# Editing a minibinder against the mannitol repressor

The target is the mannitol repressor from Xanthomonadales.

Target sequence: MRGQQVYPGHPDAYAHFAQFEDAFRTESDRGVAVLSMCVIEELLNERISNIVGTHSPEMVKVLAPPGRWSVLADAATMLGLLSPAERDDLKVLIKIRNWFAHKAMESLAFDHADVIDHLSRLKIYERFQVNGPAPINPRERFLNGVAAIYLIICMRDGVPPFEQQSDLHMSAT

Starting binder sequence: MKMEEAFAIHMAIFLLRLALLDGRDVAPEDLEAVADASGDPEFRAKLGSSREELIEALEDLRKRVDRRYLRDRDEERRRR

Predicted complex (target, then binder):
């Protein structure tokens, strides 16, 4: 249930990218982990609703039940929004989000050994030869992963459902 | 513009803007690589600009790259 949102394929699709940079710059580590993943969840819910909701609104509840991230990630992959490798990266991000969301009694930070261990499994940057600054800390590594997944989903707007996706990579040229 | 090319440019813009907004220096070659990959003469003209001007130029580049990608994607889909 989102207010005024701009998505890829909309004339101002890039407002979302700028919003990521501005909205999360001053957030706590827990805030970044939870809120950035809310953005991904909202995007996926909207895409799934667009694909199946006009035919079966009840099926949207099955494929994108609130708070059921493993179901959501698998549904997104089945519907052609993510490749299997991109889903695996999303699951890494989900594990980190869950680590922050479920440890209410601790001072939590991205530099915790458990979070760094999860981040070591994130492969999205190994698949892309992006010409830009490397992340300088685990928080940036996480946010860059979220931004990459977000952008991938956005750039697949209008992809027919159930089409298998190839892993996105930078070997073009 | 293919999806993989657009993705790489968009991520590079994101990484560069994040660094500049945090007050960090960026390597001139990273800026040149984005100018080369995008082929955007308006952005290339801005490479010697201040930090604040580069942040704005990168946002302007992002908008132009998105519009070019969507146009090319729509053309490609119509041919199918």
């Amino acid at each position: 249930m989102r207010g005024q949102q701009v998505y890829p394929g909309h004339p101002d699709a890039y407002a979302h990218f700028a919003q990521f940079e501005d909205a999360f710059r001053t957030e706590s580590d827990r805030g970044v982990a939870v809120l950035s993943m809310c953005v991904i969840e909202e995007l996926l819910n909207e895409r799934i609703s667009n694909i199946v909701g006009t035919h079966s609104p009840e099926m949207v509840k099955v494929l994108a039940p609130p708070g059921r991230w493993s179901v959501l990630a698998d549904a997104a992959t089945m519907l052609g929004l993510l490749s299997p490798a991109e889903r695996d990266d999303l699951k890494v991000l989900i594990k980190i989000r869950n680590w922050f969301a479920h440890k209410a009694m601790e001072s939590l930070a991205f530099d915790h050994a458990d979070v760094i261990d999860h981040l070591s499994r994130l492969k999205i940057y190994e698949r892309f030869q992006v010409n830009g600054p490397a992340p300088i800390n685990p928080r940036e590594r996480f946010l860059n992963g979220v931004a990459a997944i977000y952008l991938i989903i956005c750039m697949r707007d209008g992809v027919p459902p159930f089409e298998q996706q190839s892993d996105l990579h930078m070997s073009a040229t | 513009m293919k999806m993989e090319e657009a993705f790489a440019i968009h991520m590079a813009i994101f990484l560069l803007r994040l660094a500049l907004l945090d007050g960090r220096d960026v390597a001139p070659e990273d800026l040149e690589a984005v100018a080369d990959a995008s082929g955007d003469p308006e952005f290339r003209a801005k490479l010697g600009s201040s930090r604040e001007e580069l942040i704005e130029a990168l946002e302007d580049l992002r908008k132009r790259v998105d519009r070019r990608y969507l146009r090319d994607r729509d053309e490609e889909r119509r041919r199918r």

Nothing here is measured in a lab: every structure and every outcome is a computed prediction.

## Design 1: F14R

Binder F14, on helix 1, packs against target F17, E21, N144 and A147. Does the F14R variant bind less well than the running best, for now the starting design?

Prediction: Yes, far less well, and the edit is dropped. No reliable binding pose emerges. The ring probably fills a partly nonpolar patch that a flexible, charged arginine suits poorly.

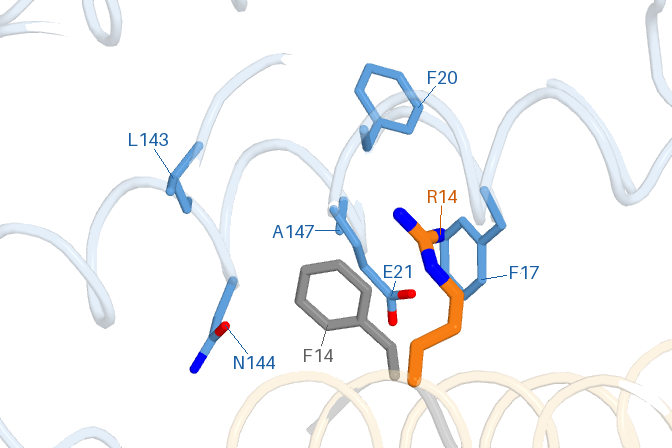
F14R, laid onto the earlier pose near target F17, E21, N144 and A147, with the old side chain gray, the new one orange and target residues blue. Only one of the repeated predictions is pictured each time, with dashes for its possible hydrogen bonds; the description keeps to bonds found in a majority of the models.

## Design 2: E59F

Binder E59, on helix 4, only grazes target A18. What does E59F do to affinity?

Prediction: It raises it, and E59F joins the running best. F59 makes no lasting target contact, so any benefit seems indirect. Binder R62 and R77 gain salt bridges to target E21 and D157, while helix 1 loses its packing on target L168.

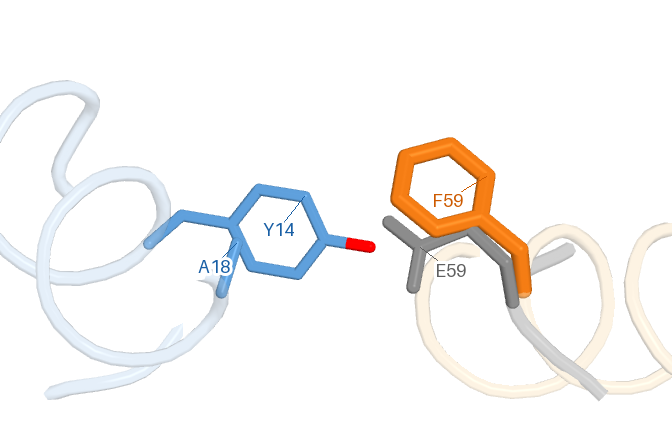
E59F near target Y14 and A18.

## Design 3: L18P

Binder L18, on helix 1, rests against target E140. How does L18P affect affinity?

Prediction: It lowers it, so L18 stays. The pose shifts and P18 lies against target E21 instead. Proline lacks a backbone amide hydrogen and probably distorts this binding helix.

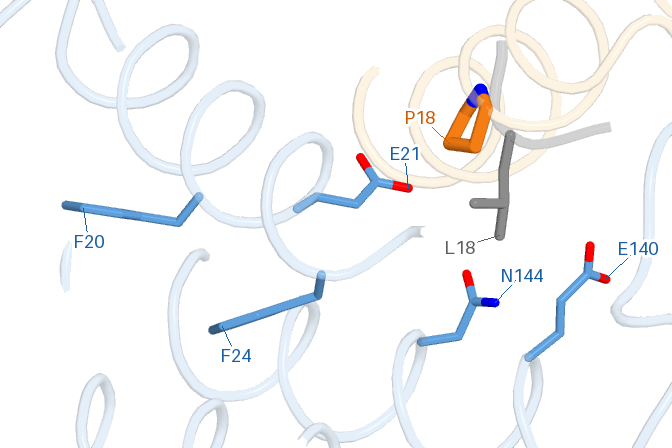
L18P near target E21, E140 and N144.

## Design 4: D30L

Binder D30, on helix 2, touches G132 in a target loop. Would D30L disrupt binding?

Prediction: Yes, severely, and the edit is discarded. L30 touches both target G132 and P133, while binder A19 loses P133. These small changes do not explain so large a drop.

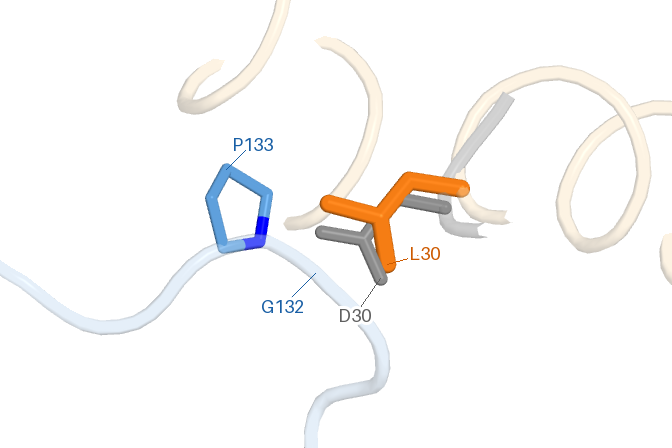
D30L beside target G132 and P133.

## Design 5: L21F

Binder L21, on helix 1, packs against target E21 and R25, and its backbone hydrogen-bonds to R25. How does L21F fare against the running best?

Prediction: It fares worse and is not kept. F21 lies against target D22 and R25, without the backbone hydrogen bond. The larger ring may push the end of the helix out of position.

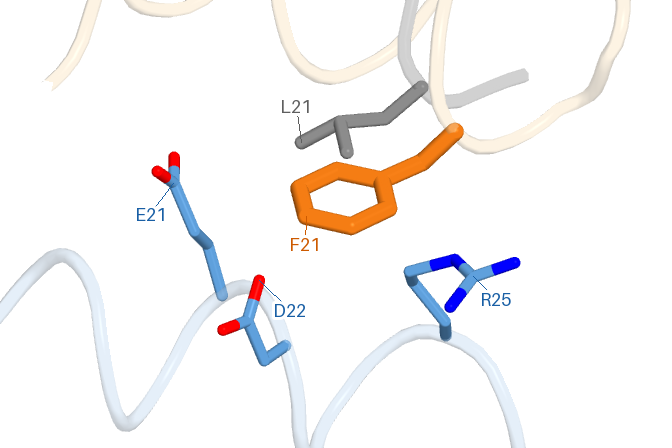
L21F beside target E21, D22 and R25.

## Design 6: A33V

Binder A33, on helix 2, sits against target N131. Does the A33V variant bind less well than the running best?

Prediction: Yes, less well, so A33 stays. V33 still touches N131, but binder L15 and A19 lose target G132 and P133. A branched side chain may crowd this target loop.

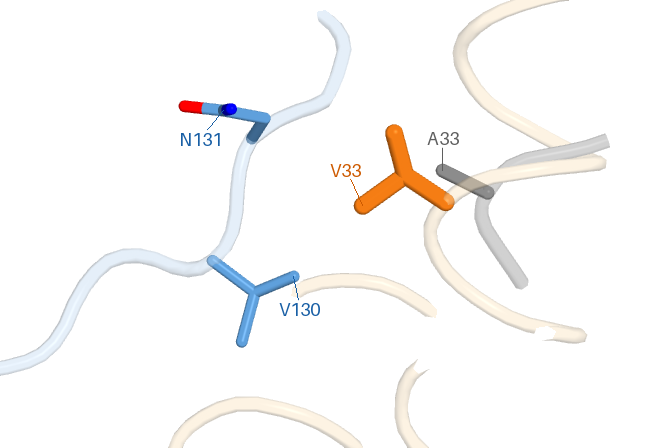
A33V beside target V130 and N131.

## Design 7: M11G

Binder M11, on helix 1, nestles among target V130, A147, A148 and L151. What happens to affinity with M11G?

Prediction: It falls sharply, and the edit is rejected. The model finds no convincing pose. Glycine likely leaves this hydrophobic pocket empty and loosens the helix too.

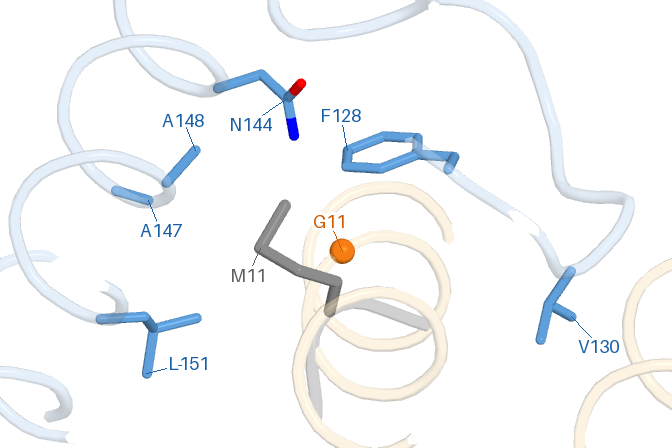
M11G among target V130, A147, A148 and L151.

## Design 8: L18F

Binder L18 rests against target E140. What does L18F do to affinity?

Prediction: It lowers it greatly, and L18 again stays. The complex has no dependable pose. A broad, rigid ring may fit badly beside the acidic E140, to which it offers no complementary charge.

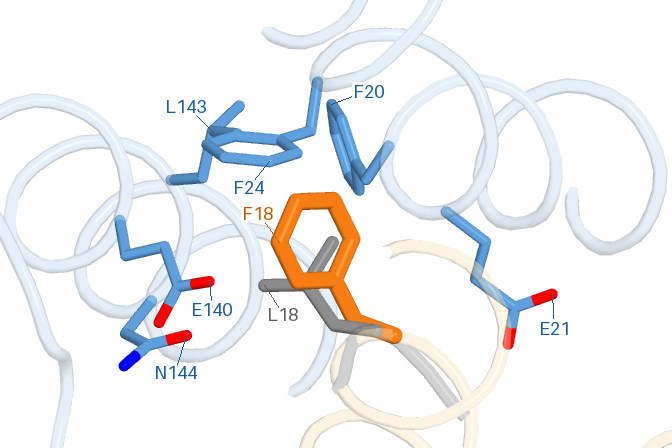
L18F, laid onto the earlier pose near target E21, E140, L143 and N144.

## Design 9: R62K

Binder R62, on helix 4, packs against target Y14 and F17 and forms a salt bridge with target E21. Would R62K disrupt binding?

Prediction: Yes, badly, so it is set aside. K62 packs on Y14 and hydrogen-bonds to its backbone, but loses F17 and E21. Those losses may matter in this design, though they need not explain the whole drop. Keeping the positive charge is evidently not enough.

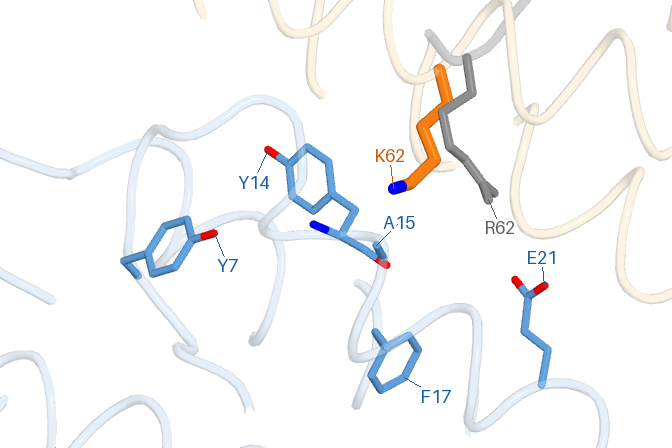
R62K near target Y14, F17 and E21.

## Design 10: R24L

Binder R24, in the loop after helix 1, packs against target I136 and forms a salt bridge with target E140. How does R24L compare with the running best?

Prediction: It fares far worse and is dropped. No trustworthy pose remains. Leucine can offer nonpolar packing but cannot pair with E140, which suggests that the salt bridge anchors this loop.

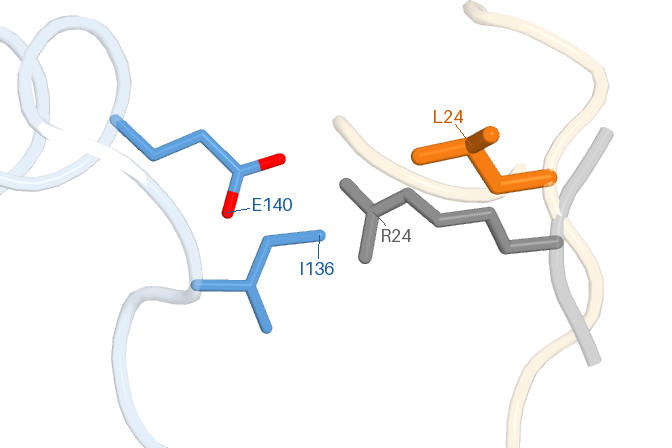
R24L near target I136 and E140.

## Design 11: D22V

Binder D22, on helix 1, lies close to the like charge of target E140. Does the D22V variant bind less well than the running best?

Prediction: No, about as well, and the running best is unchanged. The binder takes a different pose, with V22 against target F24, E27 and L35. The tie therefore says little about relieving repulsion in the original pose.

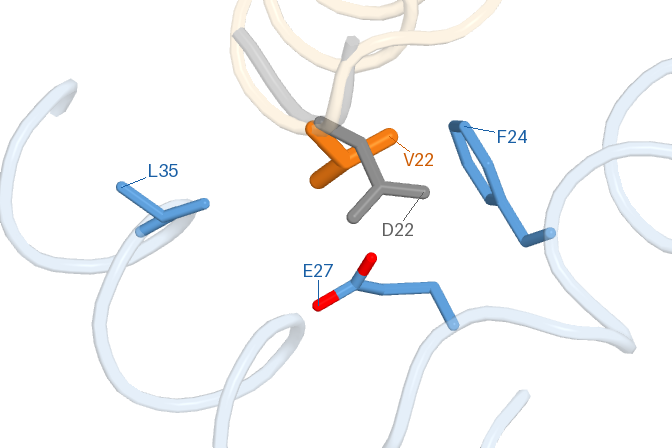
D22V near target F24, E27 and L35, with the old binder laid onto the new pose.

## Design 12: R17Y

Binder R17, on helix 1, packs against target E21 and forms a salt bridge with it. What does R17Y do to affinity?

Prediction: It reduces it, so R17 stays. Y17 touches target A18 instead, and binder R62 also loses its bridge to E21. Leaving that acid without either partner is a plausible cost.

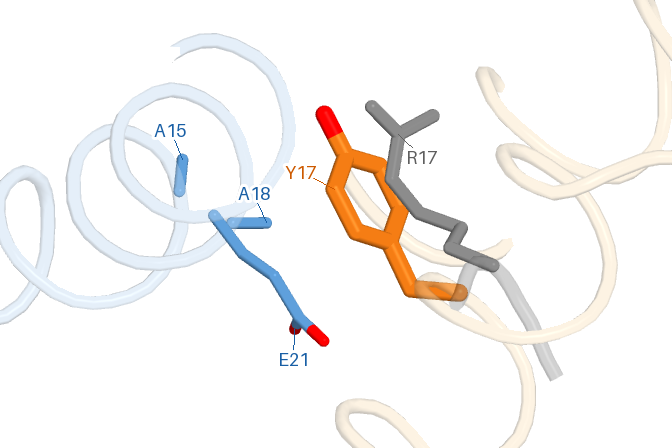
R17Y near target A15, A18 and E21.

## Design 13: R17K/D30Y

Binder R17 pairs with target E21, and binder D30 touches target G132. How does R17K/D30Y affect affinity?

Prediction: It lowers it steeply, and neither edit is kept. K17 preserves the salt bridge, while Y30 lies against target G132 and P133. The similar result for D30L casts suspicion on a bulky residue at position 30, but the two edits cannot be separated here.

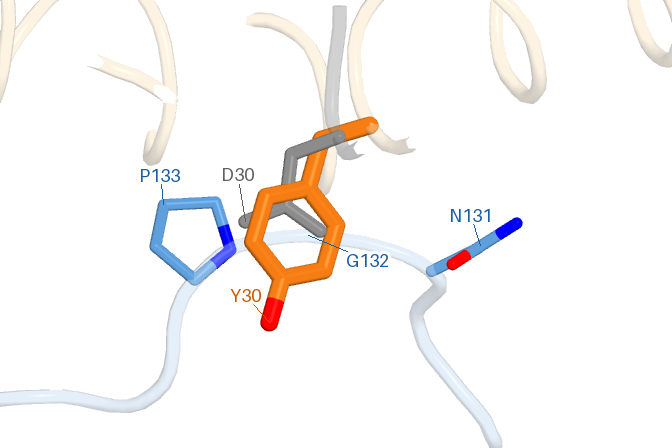
D30Y beside target N131, G132 and P133.

## Design 14: D66F

Binder D66, on helix 4, has no lasting target contact in the running best. Would D66F disrupt binding?

Prediction: No, it enhances binding and is carried forward with E59F. The pose shifts, and F66 packs against target P11, L151, C154 and M155. The ring probably buries a hydrophobic patch that aspartate could not use.

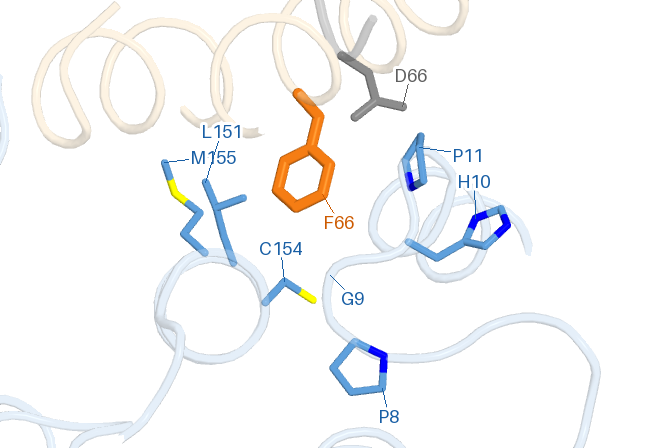
D66F among target P11, L151, C154 and M155.

## Design 15: R73Q

Binder R73, on helix 4, hydrogen-bonds to the backbone of target M155 and both packs and pairs with target D157. How does R73Q fare against the running best?

Prediction: It fares about equally, and R73 stays. Q73 holds no consistent target contact. The lost bonds may add little because they are exposed, with water competing for them.

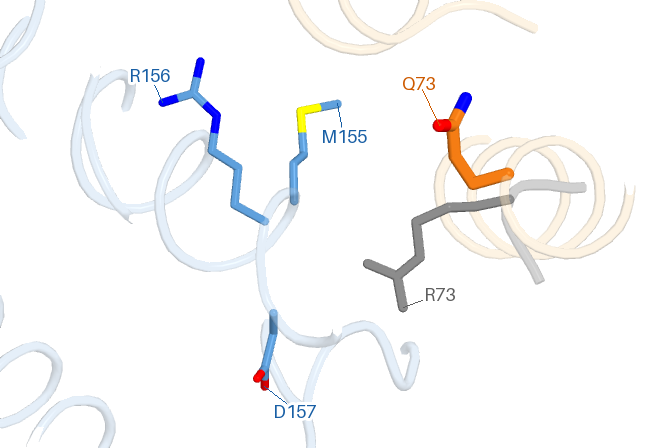
R73Q near target M155, R156 and D157.

## Design 16: L18R

Binder L18 still rests against target E140. Does the L18R variant bind less well than the running best?

Prediction: No, it binds better, and L18R joins the running best. R18 keeps the packing, forms a salt bridge with E140, and hydrogen-bonds to that residue's backbone and to target N144. A flexible cation seems to suit this polar site better than leucine, proline or phenylalanine.

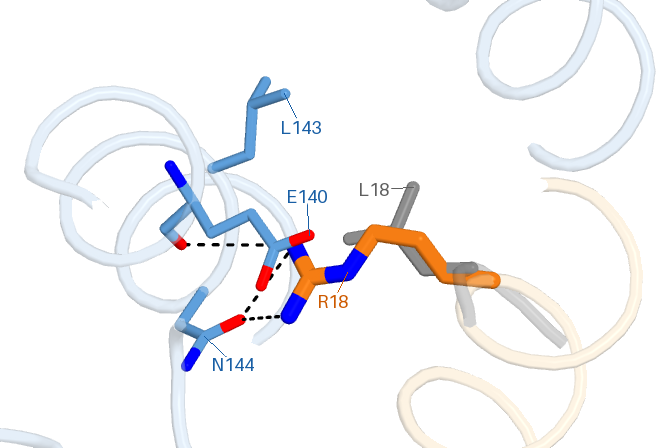
L18R beside target E140, L143 and N144.

## Design 17: F14R

In the running best, now carrying E59F/D66F/L18R, binder F14 packs against target F17, E21, N144 and A147. What does F14R do to affinity in this setting?

Prediction: It reduces it, so F14 stays. This time a pose holds, with R14 bridging to target E21 and hydrogen-bonding to N144. However, packing on target F17 disappears, and binder R17 loses its own bridge to E21. The new polar contacts apparently fail to replace the ring.

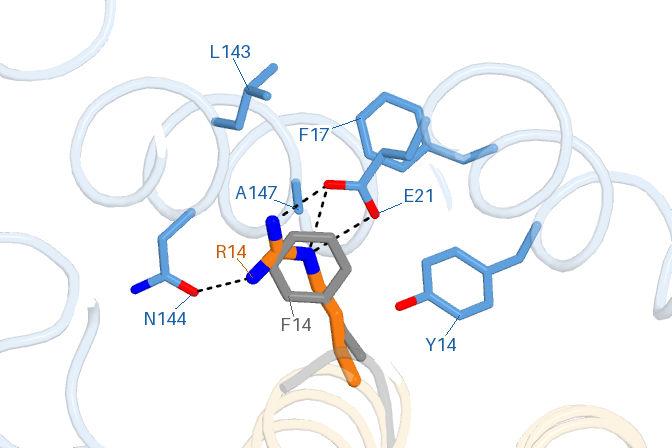
F14R near target F17, E21, N144 and A147.

## Design 18: H10L/R62Q

Binder H10, on helix 1, packs against target Y14 and L151, while binder R62 packs on that Y14 and pairs with target E21. What does H10L/R62Q do to affinity?

Prediction: It raises it, and both edits are kept. L10 touches L151 and Q62 touches Y14. Binder F14 gains target Y14 and A18, and binder R18 takes over pairing with E21 as positions 17 and 62 let go. Leucine may suit the nonpolar surface, and R18 may make R62 dispensable, but neither edit can be credited alone.

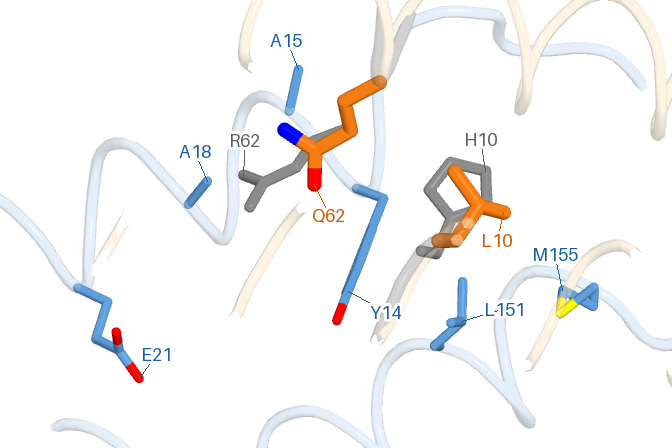
H10L/R62Q near target Y14, E21 and L151.

## What the predictions favor

The best design overall carries H10L/L18R/E59F/R62Q/D66F. It is predicted to bind far better than the start, with a confidently modelled interface.

Final binder sequence: MKMEEAFAILMAIFLLRRALLDGRDVAPEDLEAVADASGDPEFRAKLGSSREELIEALFDLQKRVFRRYLRDRDEERRRR

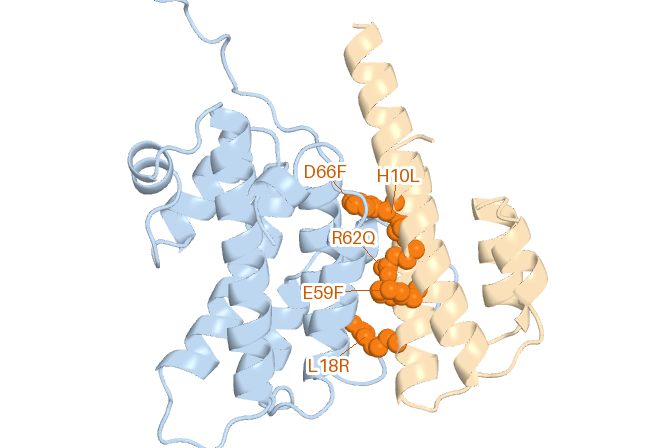
The whole final complex, with the target pale blue, the binder pale orange and side chains that differ from the start as orange spheres.

The predictions favor a hydrophobic center on binder helices 1 and 4. M11 fills the pocket at target V130, A147, A148 and L151, flanked by the untested binder F7. An aromatic ring at binder position 14 covers target F17 and A147, and another at 66 covers target P11, L151 and C154. Binder F59 also helps, and in the final model reaches target A15 and Q19.

Beside that center, they favor arginines at binder positions 18 and 24 facing target E140, and a positive partner for target E21. Binder L10 and Q62 are supported only as a pair, and the salt bridge from binder R73 appears optional.

They disfavor glycine at binder position 11, arginine at 14, tyrosine at 17, proline or phenylalanine at 18, phenylalanine at 21, leucine at 24 and lysine at 62. Near the target's N131–P133 loop, they favor keeping binder D30 and A33 over the bulkier replacements tried.